Designing a Minibinder for a Spiroplasma Pentapeptide Repeat Protein

How do you cover a greasy surface while satisfying the charges and exposed backbone groups around it? That is the problem posed by our target, a pentapeptide repeat-containing protein from Spiroplasma, where the site spans leucine- and isoleucine-rich helices and a long stretch of loops. We start with a 67-residue, three-helix binder. All structures and outcomes here are computed rather than measured, and real binding may differ.

Target sequence: MKTIQDMIKDLTGIDVEKNKIIKYLEEEVLYLSGANLRCAVLQSADLQSADLEETNLKNANLEYANLRSANLWCADLEYANLEYANLRSANLENACLVGTNLKNACLLGARITKEQLDQLTVIEENE

Starting binder: SSREEREEFRRAVRRLAEGEDEDLAAEVERELRESIEAAKAAGEELSEEDTLAIFRIILGRILRRRR

The two are predicted to dock like this:
Amino acid sequence: MKTIQDMIKDLTGIDVEKNKIIKYLEEEVLYLSGANLRCAVLQSADLQSADLEETNLKNANLEYANLRSANLWCADLEYANLEYANLRSANLENACLVGTNLKNACLLGARITKEQLDQLTVIEENE
Amino acid sequence: SSREEREEFRRAVRRLAEGEDEDLAAEVERELRESIEAAKAAGEELSEEDTLAIFRIILGRILRRRR
Repeated sequence: MKTIQDMIKDLTGIDVEKNKIIKYLEEEVLYLSGANLRCAVLQSADLQSADLEETNLKNANLEYANLRSANLWCADLEYANLEYANLRSANLENACLVGTNLKNACLLGARITKEQLDQLTVIEENE
Repeated sequence: SSREEREEFRRAVRRLAEGEDEDLAAEVERELRESIEAAKAAGEELSEEDTLAIFRIILGRILRRRR
């Protein structure tokens, strides 16, 4: 039967120690600060309250993702798809939103600046 | 509840680490492959930590979907 170690080896060529995998995956807080998730296919992912500070999410598919109360401070969301995402109470301050698709996303209570909103307007008009 | 969800996740991780859930493993691998292949097509080389981060998010998504 294929293990987590086997999957990672097959997909990336990386040998990861089993105990390290278990320790990382069982962490109580979803700590993703600084992670490279560029182009990740994460539609419908449950990222409620996740620490995504300074995370690279360029071109990620987060359609329908639950990002309620997530910390996206300084995250790079350039060209990410957040259509239908739940961003209620999320911290989007200083995140890059150039080309980000927020159509039908819930932003109630989200921390987002006027400059970031202008990023969305300008890019949508030029595309 | 949050506690029940964390316990379910931990059980799933342990089963997958031991190769004890072929159906879950196939589902996770399929979705992980999709994300990794998209990153490779964009020219990225993902680290061990990045891959584990994606894996964790995907497993949580699958478990929630199965509820």

Mutations are always in the binder. Each mutant is made from, and compared with, the best design so far, which we call the baseline.

1. Is E48K with R56N and R61Y an upgrade? Binder Glu48 forms a salt bridge with target Lys20, while both arginines hydrogen-bond to the target's loop backbone. No, it is a predicted downgrade. The replacements still touch target Val16, Leu25 and Ala45, respectively, but those polar links vanish, as does binder Arg6's salt bridge to target Glu28. The remaining packing probably cannot make up the loss.

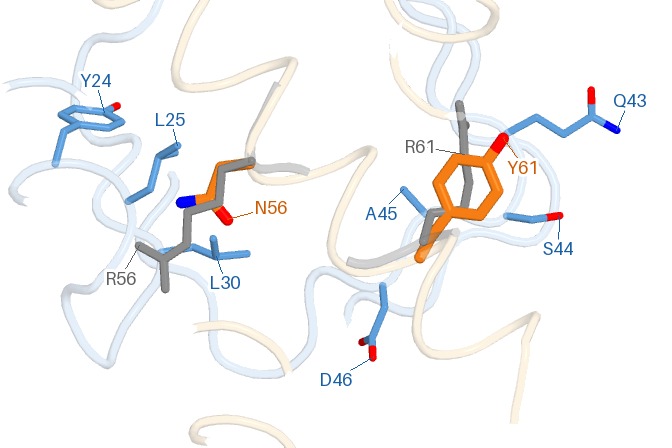
R56N and R61Y near target Leu25, Leu30, Gln43 and Ala45, with old side chains gray, new ones orange and target residues blue. Dashes in these pictures mark polar contacts in a single prediction; some don't hold up in repeat predictions, and the text doesn't count them.

2. Is a mutant carrying F9L, I36Q and A53Y predicted to bind more tightly? Binder Phe9 rests on target Leu25, Ile36 on target Leu11 and Thr12, and Ala53 grazes target Tyr24, Leu32 and Leu37. No, predicted binding is far weaker. No reliable bound arrangement emerges, so lost hydrophobic contact and crowding by the tyrosine are only guesses.

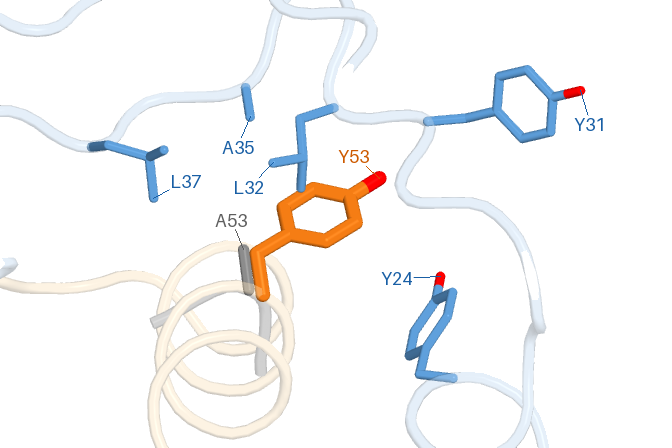
A53Y beside target Tyr24, Leu32 and Leu37.

3. Which word fits predicted binding after G19V and E44Q, stronger or weaker? Binder Gly19 skims the start of the target chain, and Glu44 bonds with target Asn36 and Arg38. Much weaker, says the prediction, and the binder's placement is uncertain. Glutamine cannot form the salt bridge to Arg38, and valine may strain a loop suited to glycine.

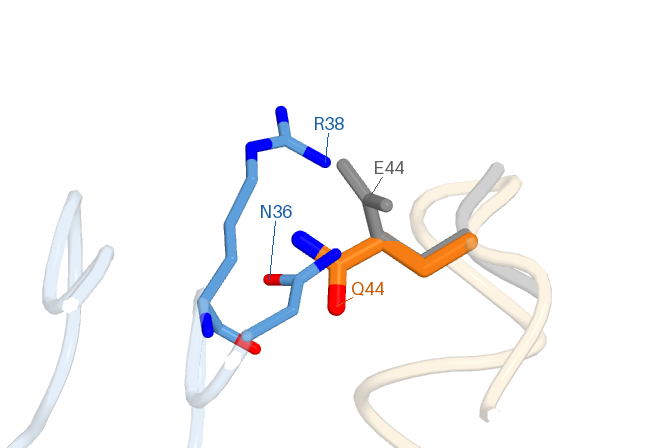
E44Q with target Asn36 and Arg38.

4. Can you tell me whether F9Y, E34A and D50N improve predicted affinity? The original residues meet target Leu25, Val41 and Asn36, respectively. No, computed affinity is about steady. The tyrosine adds a hydrogen bond to Leu25's backbone, while the alanine lets go of Val41 and the asparagine loses the bond to Asn36's backbone. Gains and losses may cancel.

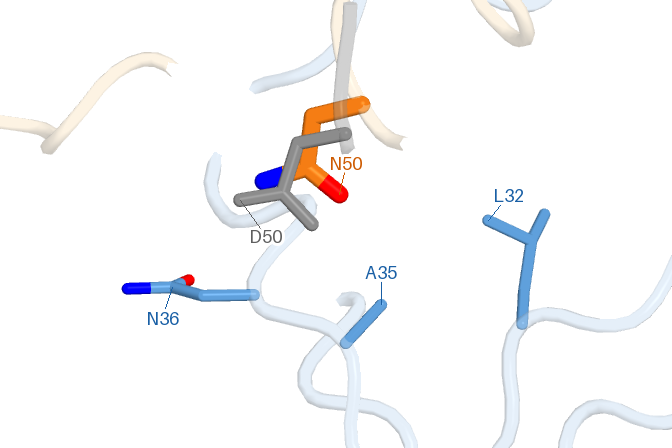
D50N near target Leu32, Ala35 and Asn36.

5. Is modelled binding lower or higher after R14H, L16S, D21F and A38F? Binder Arg14 pairs with target Glu26, and Leu16 holds target Ile4 through packing and a backbone hydrogen bond; the other two make little or no contact. Far lower, in the prediction. There is no trustworthy complex to inspect, but giving up a salt bridge and a hydrophobic side chain is a plausible cause.

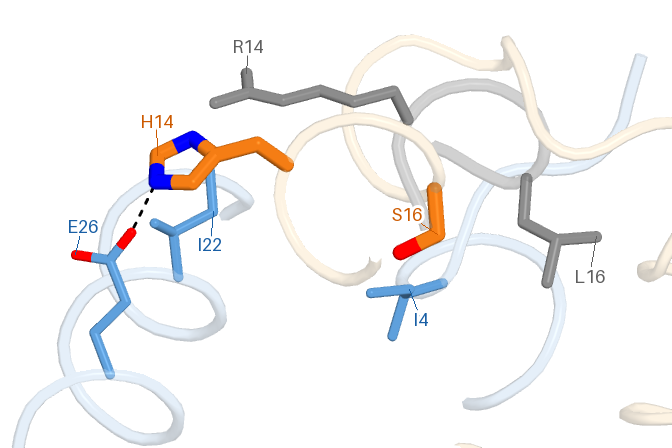
L16S and R14H with target Ile4, Ile22 and Glu26.

6. Are R10Y, R14M and R33D expected to make the binder stickier? Binder Arg10 and Arg14 meet target Glu26, while Arg33 lies on target Leu11, near the like charge of target Lys2. No, it is predicted to be less sticky, with no clear placement. Removing positive charge around Glu26 may outweigh any relief near Lys2.

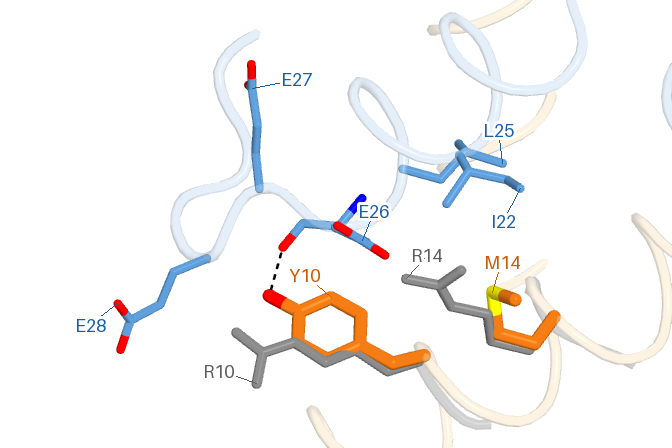
R10Y and R14M near target Leu25, Glu26 and Glu28.

7. Is E34R with E49K an upgrade over the baseline? Binder Glu34 leans on target Val41, and Glu49 brushes target Tyr24. No, the prediction is a sideways move. The arginine keeps only a faint touch on Val41, while the lysine hydrogen-bonds to the backbone of target Ser33, perhaps an even trade.

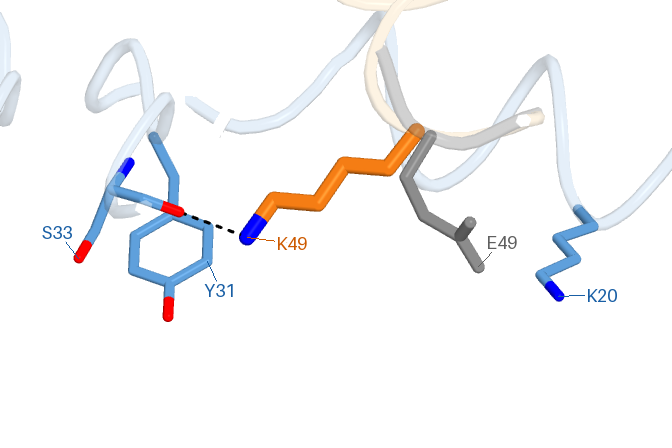
E49K with target Lys20, Tyr31 and Ser33.

8. Do R6L, A25G, E29K and E34D tighten predicted binding? Binder Arg6 and Glu29 form salt bridges with target Glu28 and Lys2; Ala25 grazes target Lys2 and Met7, and Glu34 contacts target Val41. No, modelled binding is much weaker, and the geometry is unresolved. Both bridges are presumably lost, and glycine may loosen the second helix.

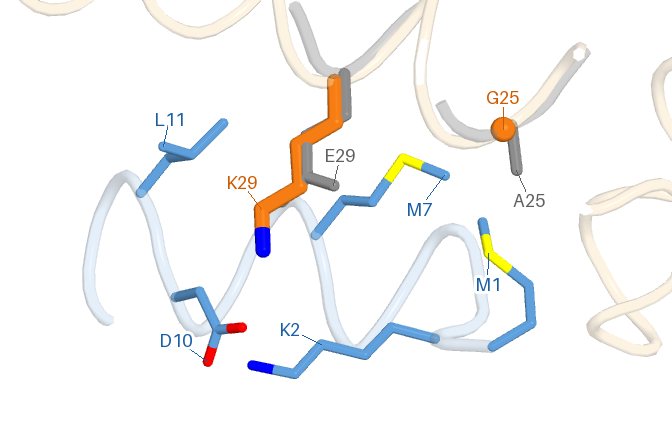
E29K and A25G near target Lys2, Met7 and Asp10.

9. Stronger or weaker with G19V and L52F? Binder Gly19 sits lightly against the target's first residues, and Leu52 nestles among target Ile8, Ile21 and Tyr24. Far weaker, by prediction, with no dependable complex. Phenylalanine may overfill that space, but G19V also appears in mutant 3, so the valine could be responsible.

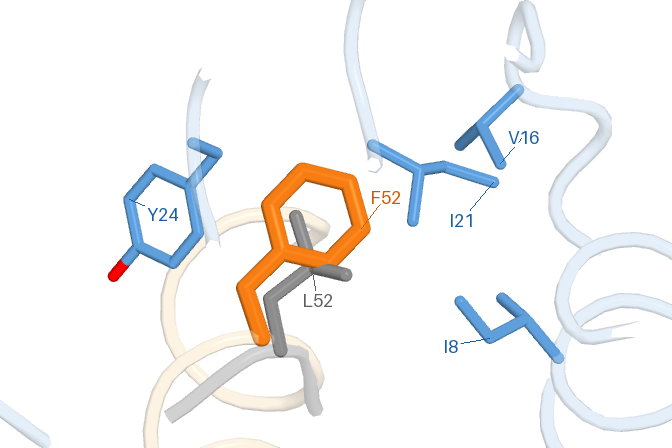
L52F among target Ile8, Val16, Ile21 and Tyr24.

10. Would you say E27D and S47T improve computed affinity? Binder Glu27 has no lasting target contact, and Ser47 just reaches target Ile14. No, predicted affinity is essentially steady. Their contacts stay as they were, as we might expect of conservative changes at the margins.

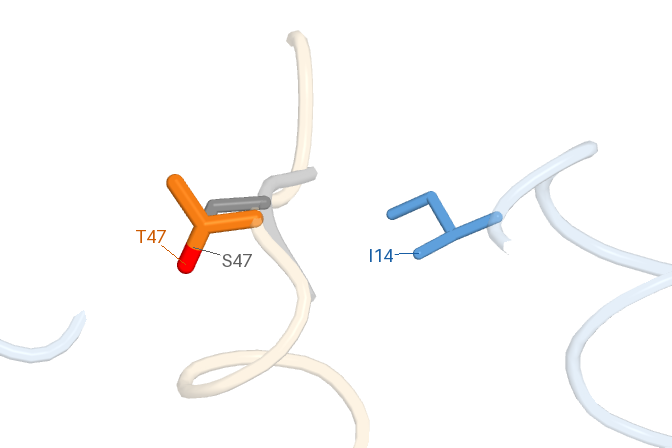
S47T beside target Ile14.

11. Is computed binding lower or higher after L32F and R56K? Binder Leu32 touches target Leu11; Arg56 lies across target Leu25 and Leu30 and bonds to the backbone of target Glu27 and Val29. Higher, the prediction says, and this becomes the baseline. The phenylalanine reaches target Met7 and Ile8 as well as Leu11, while the lysine keeps the leucine contacts and bonds to the backbone of target Tyr24 and Glu27. Fuller hydrophobic coverage is a likely reason, though neither mutation is tested alone.

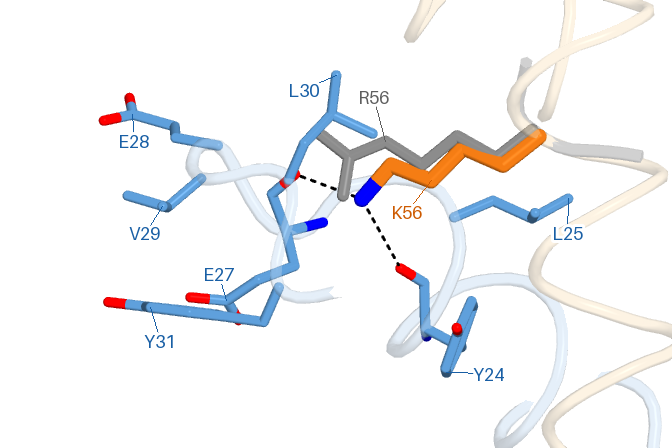
R56K with target Tyr24, Leu25, Glu27, Val29 and Leu30.

12. Are V13M and D50N predicted to make the binder stickier? Binder Val13 sits against target Ile22 and Leu25, and Asp50 hydrogen-bonds to the backbone of target Asn36. No, it is expected to be less sticky. Methionine additionally reaches target Glu26, but nearby binder Arg10 and Ala17 lose packing, and the bond to Asn36 disappears. Since mutant 4 tolerates D50N, albeit in different company, suspicion leans toward methionine's length.

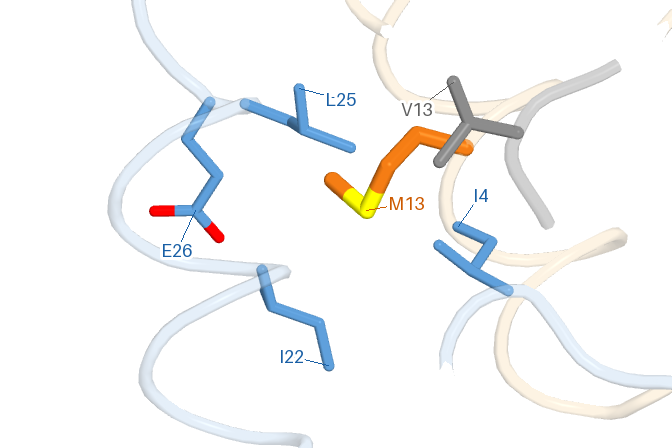
V13M near target Ile22, Leu25 and Glu26.

13. Is E18N with F32L an upgrade? Binder Glu18 forms a salt bridge with target Lys18, and Phe32 covers target Met7, Ile8 and Leu11. No, it is a computed downgrade. The salt bridge becomes an ordinary hydrogen bond, and leucine reaches only Leu11. This fits a preference for the aromatic ring, although the lost charge may matter too.

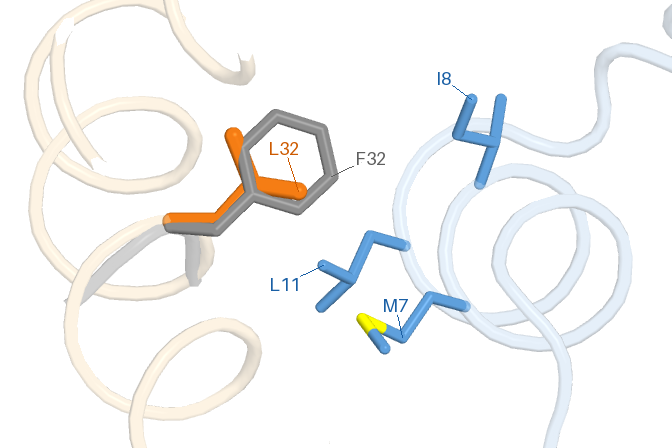
F32L beside target Met7, Ile8 and Leu11.

14. Is the mutant with V13A, A38S, E48K and L52R expected to bind more tightly? Binder Val13 and Leu52 cover target Ile21, Ile22, Tyr24 and Leu25 between them; Ala38 touches target Cys39, and Glu48 pairs with target Lys20. No, predicted binding is far weaker, with no convincing placement. Likely costs include a charge driven into a greasy patch and a lysine facing Lys20.

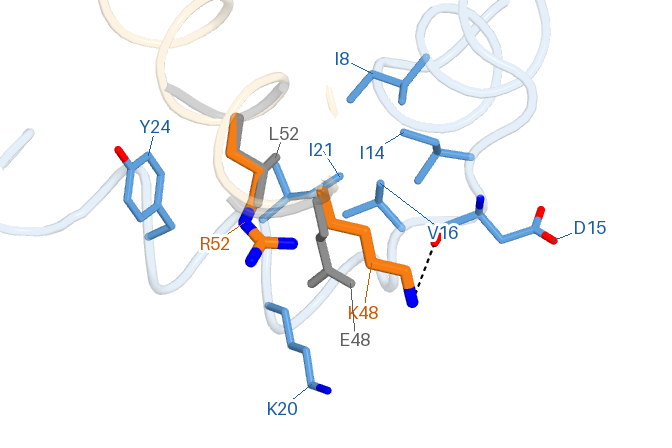
L52R and E48K near target Val16, Lys20, Ile21 and Tyr24.

15. Which is the prediction for E18D, S35N and R61M, stronger or weaker? Binder Glu18 pairs with target Lys18, while Ser35 and Arg61 bond to the backbone of target Val41 and Gln43, respectively. Much stronger, by prediction, so all three enter the baseline. Aspartate keeps the salt bridge, asparagine keeps the Val41 bond and adds packing there, and methionine lies on target Ser44 and Ala45 without arginine's hydrogen bond. A snugger fit along the loop may help, but these modest shifts do not fully explain so large a gain.

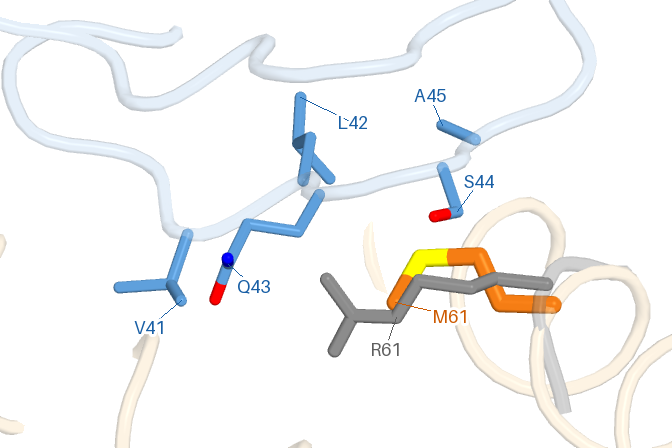
R61M along target Leu42, Gln43, Ser44 and Ala45.

16. Can anyone say whether N35F and A53W improve modelled affinity? Binder Asn35 bonds to and rests on target Val41, and Ala53 lightly touches target Tyr24 and Leu32. No, computed affinity drops sharply. Tryptophan gains packing on target Tyr24, Leu30 and Leu32, but phenylalanine loses the Val41 bond, and binder Phe32 and Ile36 slip off target Met7 and Leu11. The added bulk may push the second helix out of place.

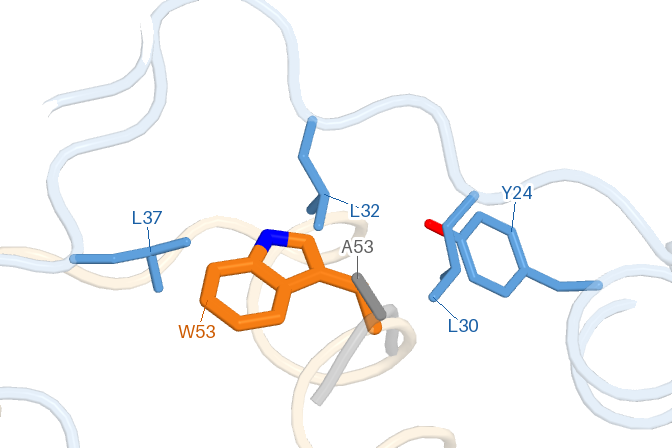
A53W among target Tyr24, Leu30, Leu32 and Leu37.

17. Is predicted binding lower or higher with R3P, E45V, T51A and R64K? Binder Arg3 and Glu45 have no regular target partner, Thr51 contacts target Ile8, and Arg64 forms a salt bridge with target Asp46. Higher, as modelled, and the mutant becomes the baseline. The proline and valine make no steady contact, and the alanine and lysine only graze the target, so the contacts do not explain the gain.

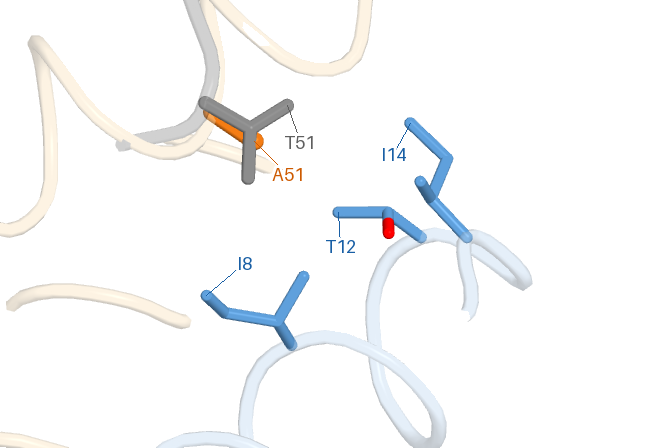
T51A near target Ile8, Thr12 and Ile14.

18. Are S2T, I58V and I62V expected to make the binder stickier? None of the original residues consistently touches the target. Yes, it is predicted to be stickier, and we keep all three. The replacements make no steady contact either, so any effect is presumably indirect, perhaps through the binder's own packing.

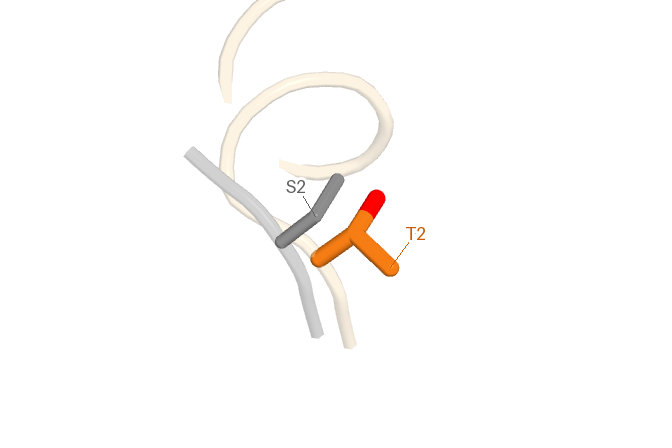
S2T, with no target residue close enough to be drawn.

The best design overall is mutant 18, which accumulates the mutations of mutants 11, 15, 17 and 18. Its interface is modelled with confidence, and it is predicted to bind far better than the starting binder.

Final binder: STPEEREEFRRAVRRLADGEDEDLAAEVEREFRENIEAAKAAGEVLSEEDALAIFKIVLGMVLKRRR

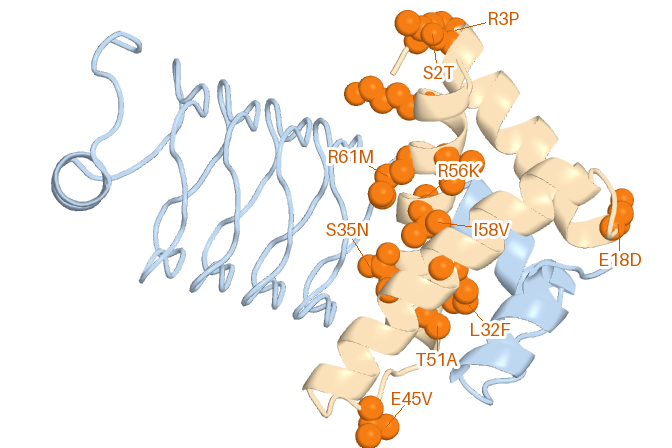
The final complex, with the target pale blue, the binder pale orange and side chains that differ from the start as orange spheres.

So what does this target want? Because the mutations come in groups, each preference is an inference. The predictions favor a hydrophobic center: binder Phe9, Val13, Leu16, Ile36, Leu52 and Phe55 against the target's helices, with an aromatic Phe32 over target Ile8 and Leu11. Binder Ile54, Ile57 and Met61 extend that coverage along the loops.

Around the center, they favor complementary charges, with binder Arg6 and Arg14 facing target Glu28 and Glu26, and acidic residues at binder positions 18, 29, 44 and 48 facing target Lys18, Lys2, Arg38 and Lys20. They also favor side chains that both pack and donate hydrogen bonds to the target's backbone, as binder Asn35 and Lys56 do.

The predictions go against mutants that remove or reverse those charges, put polar groups in the hydrophobic center, place large rings at binder positions 35 or 53, or replace binder Gly19 with valine.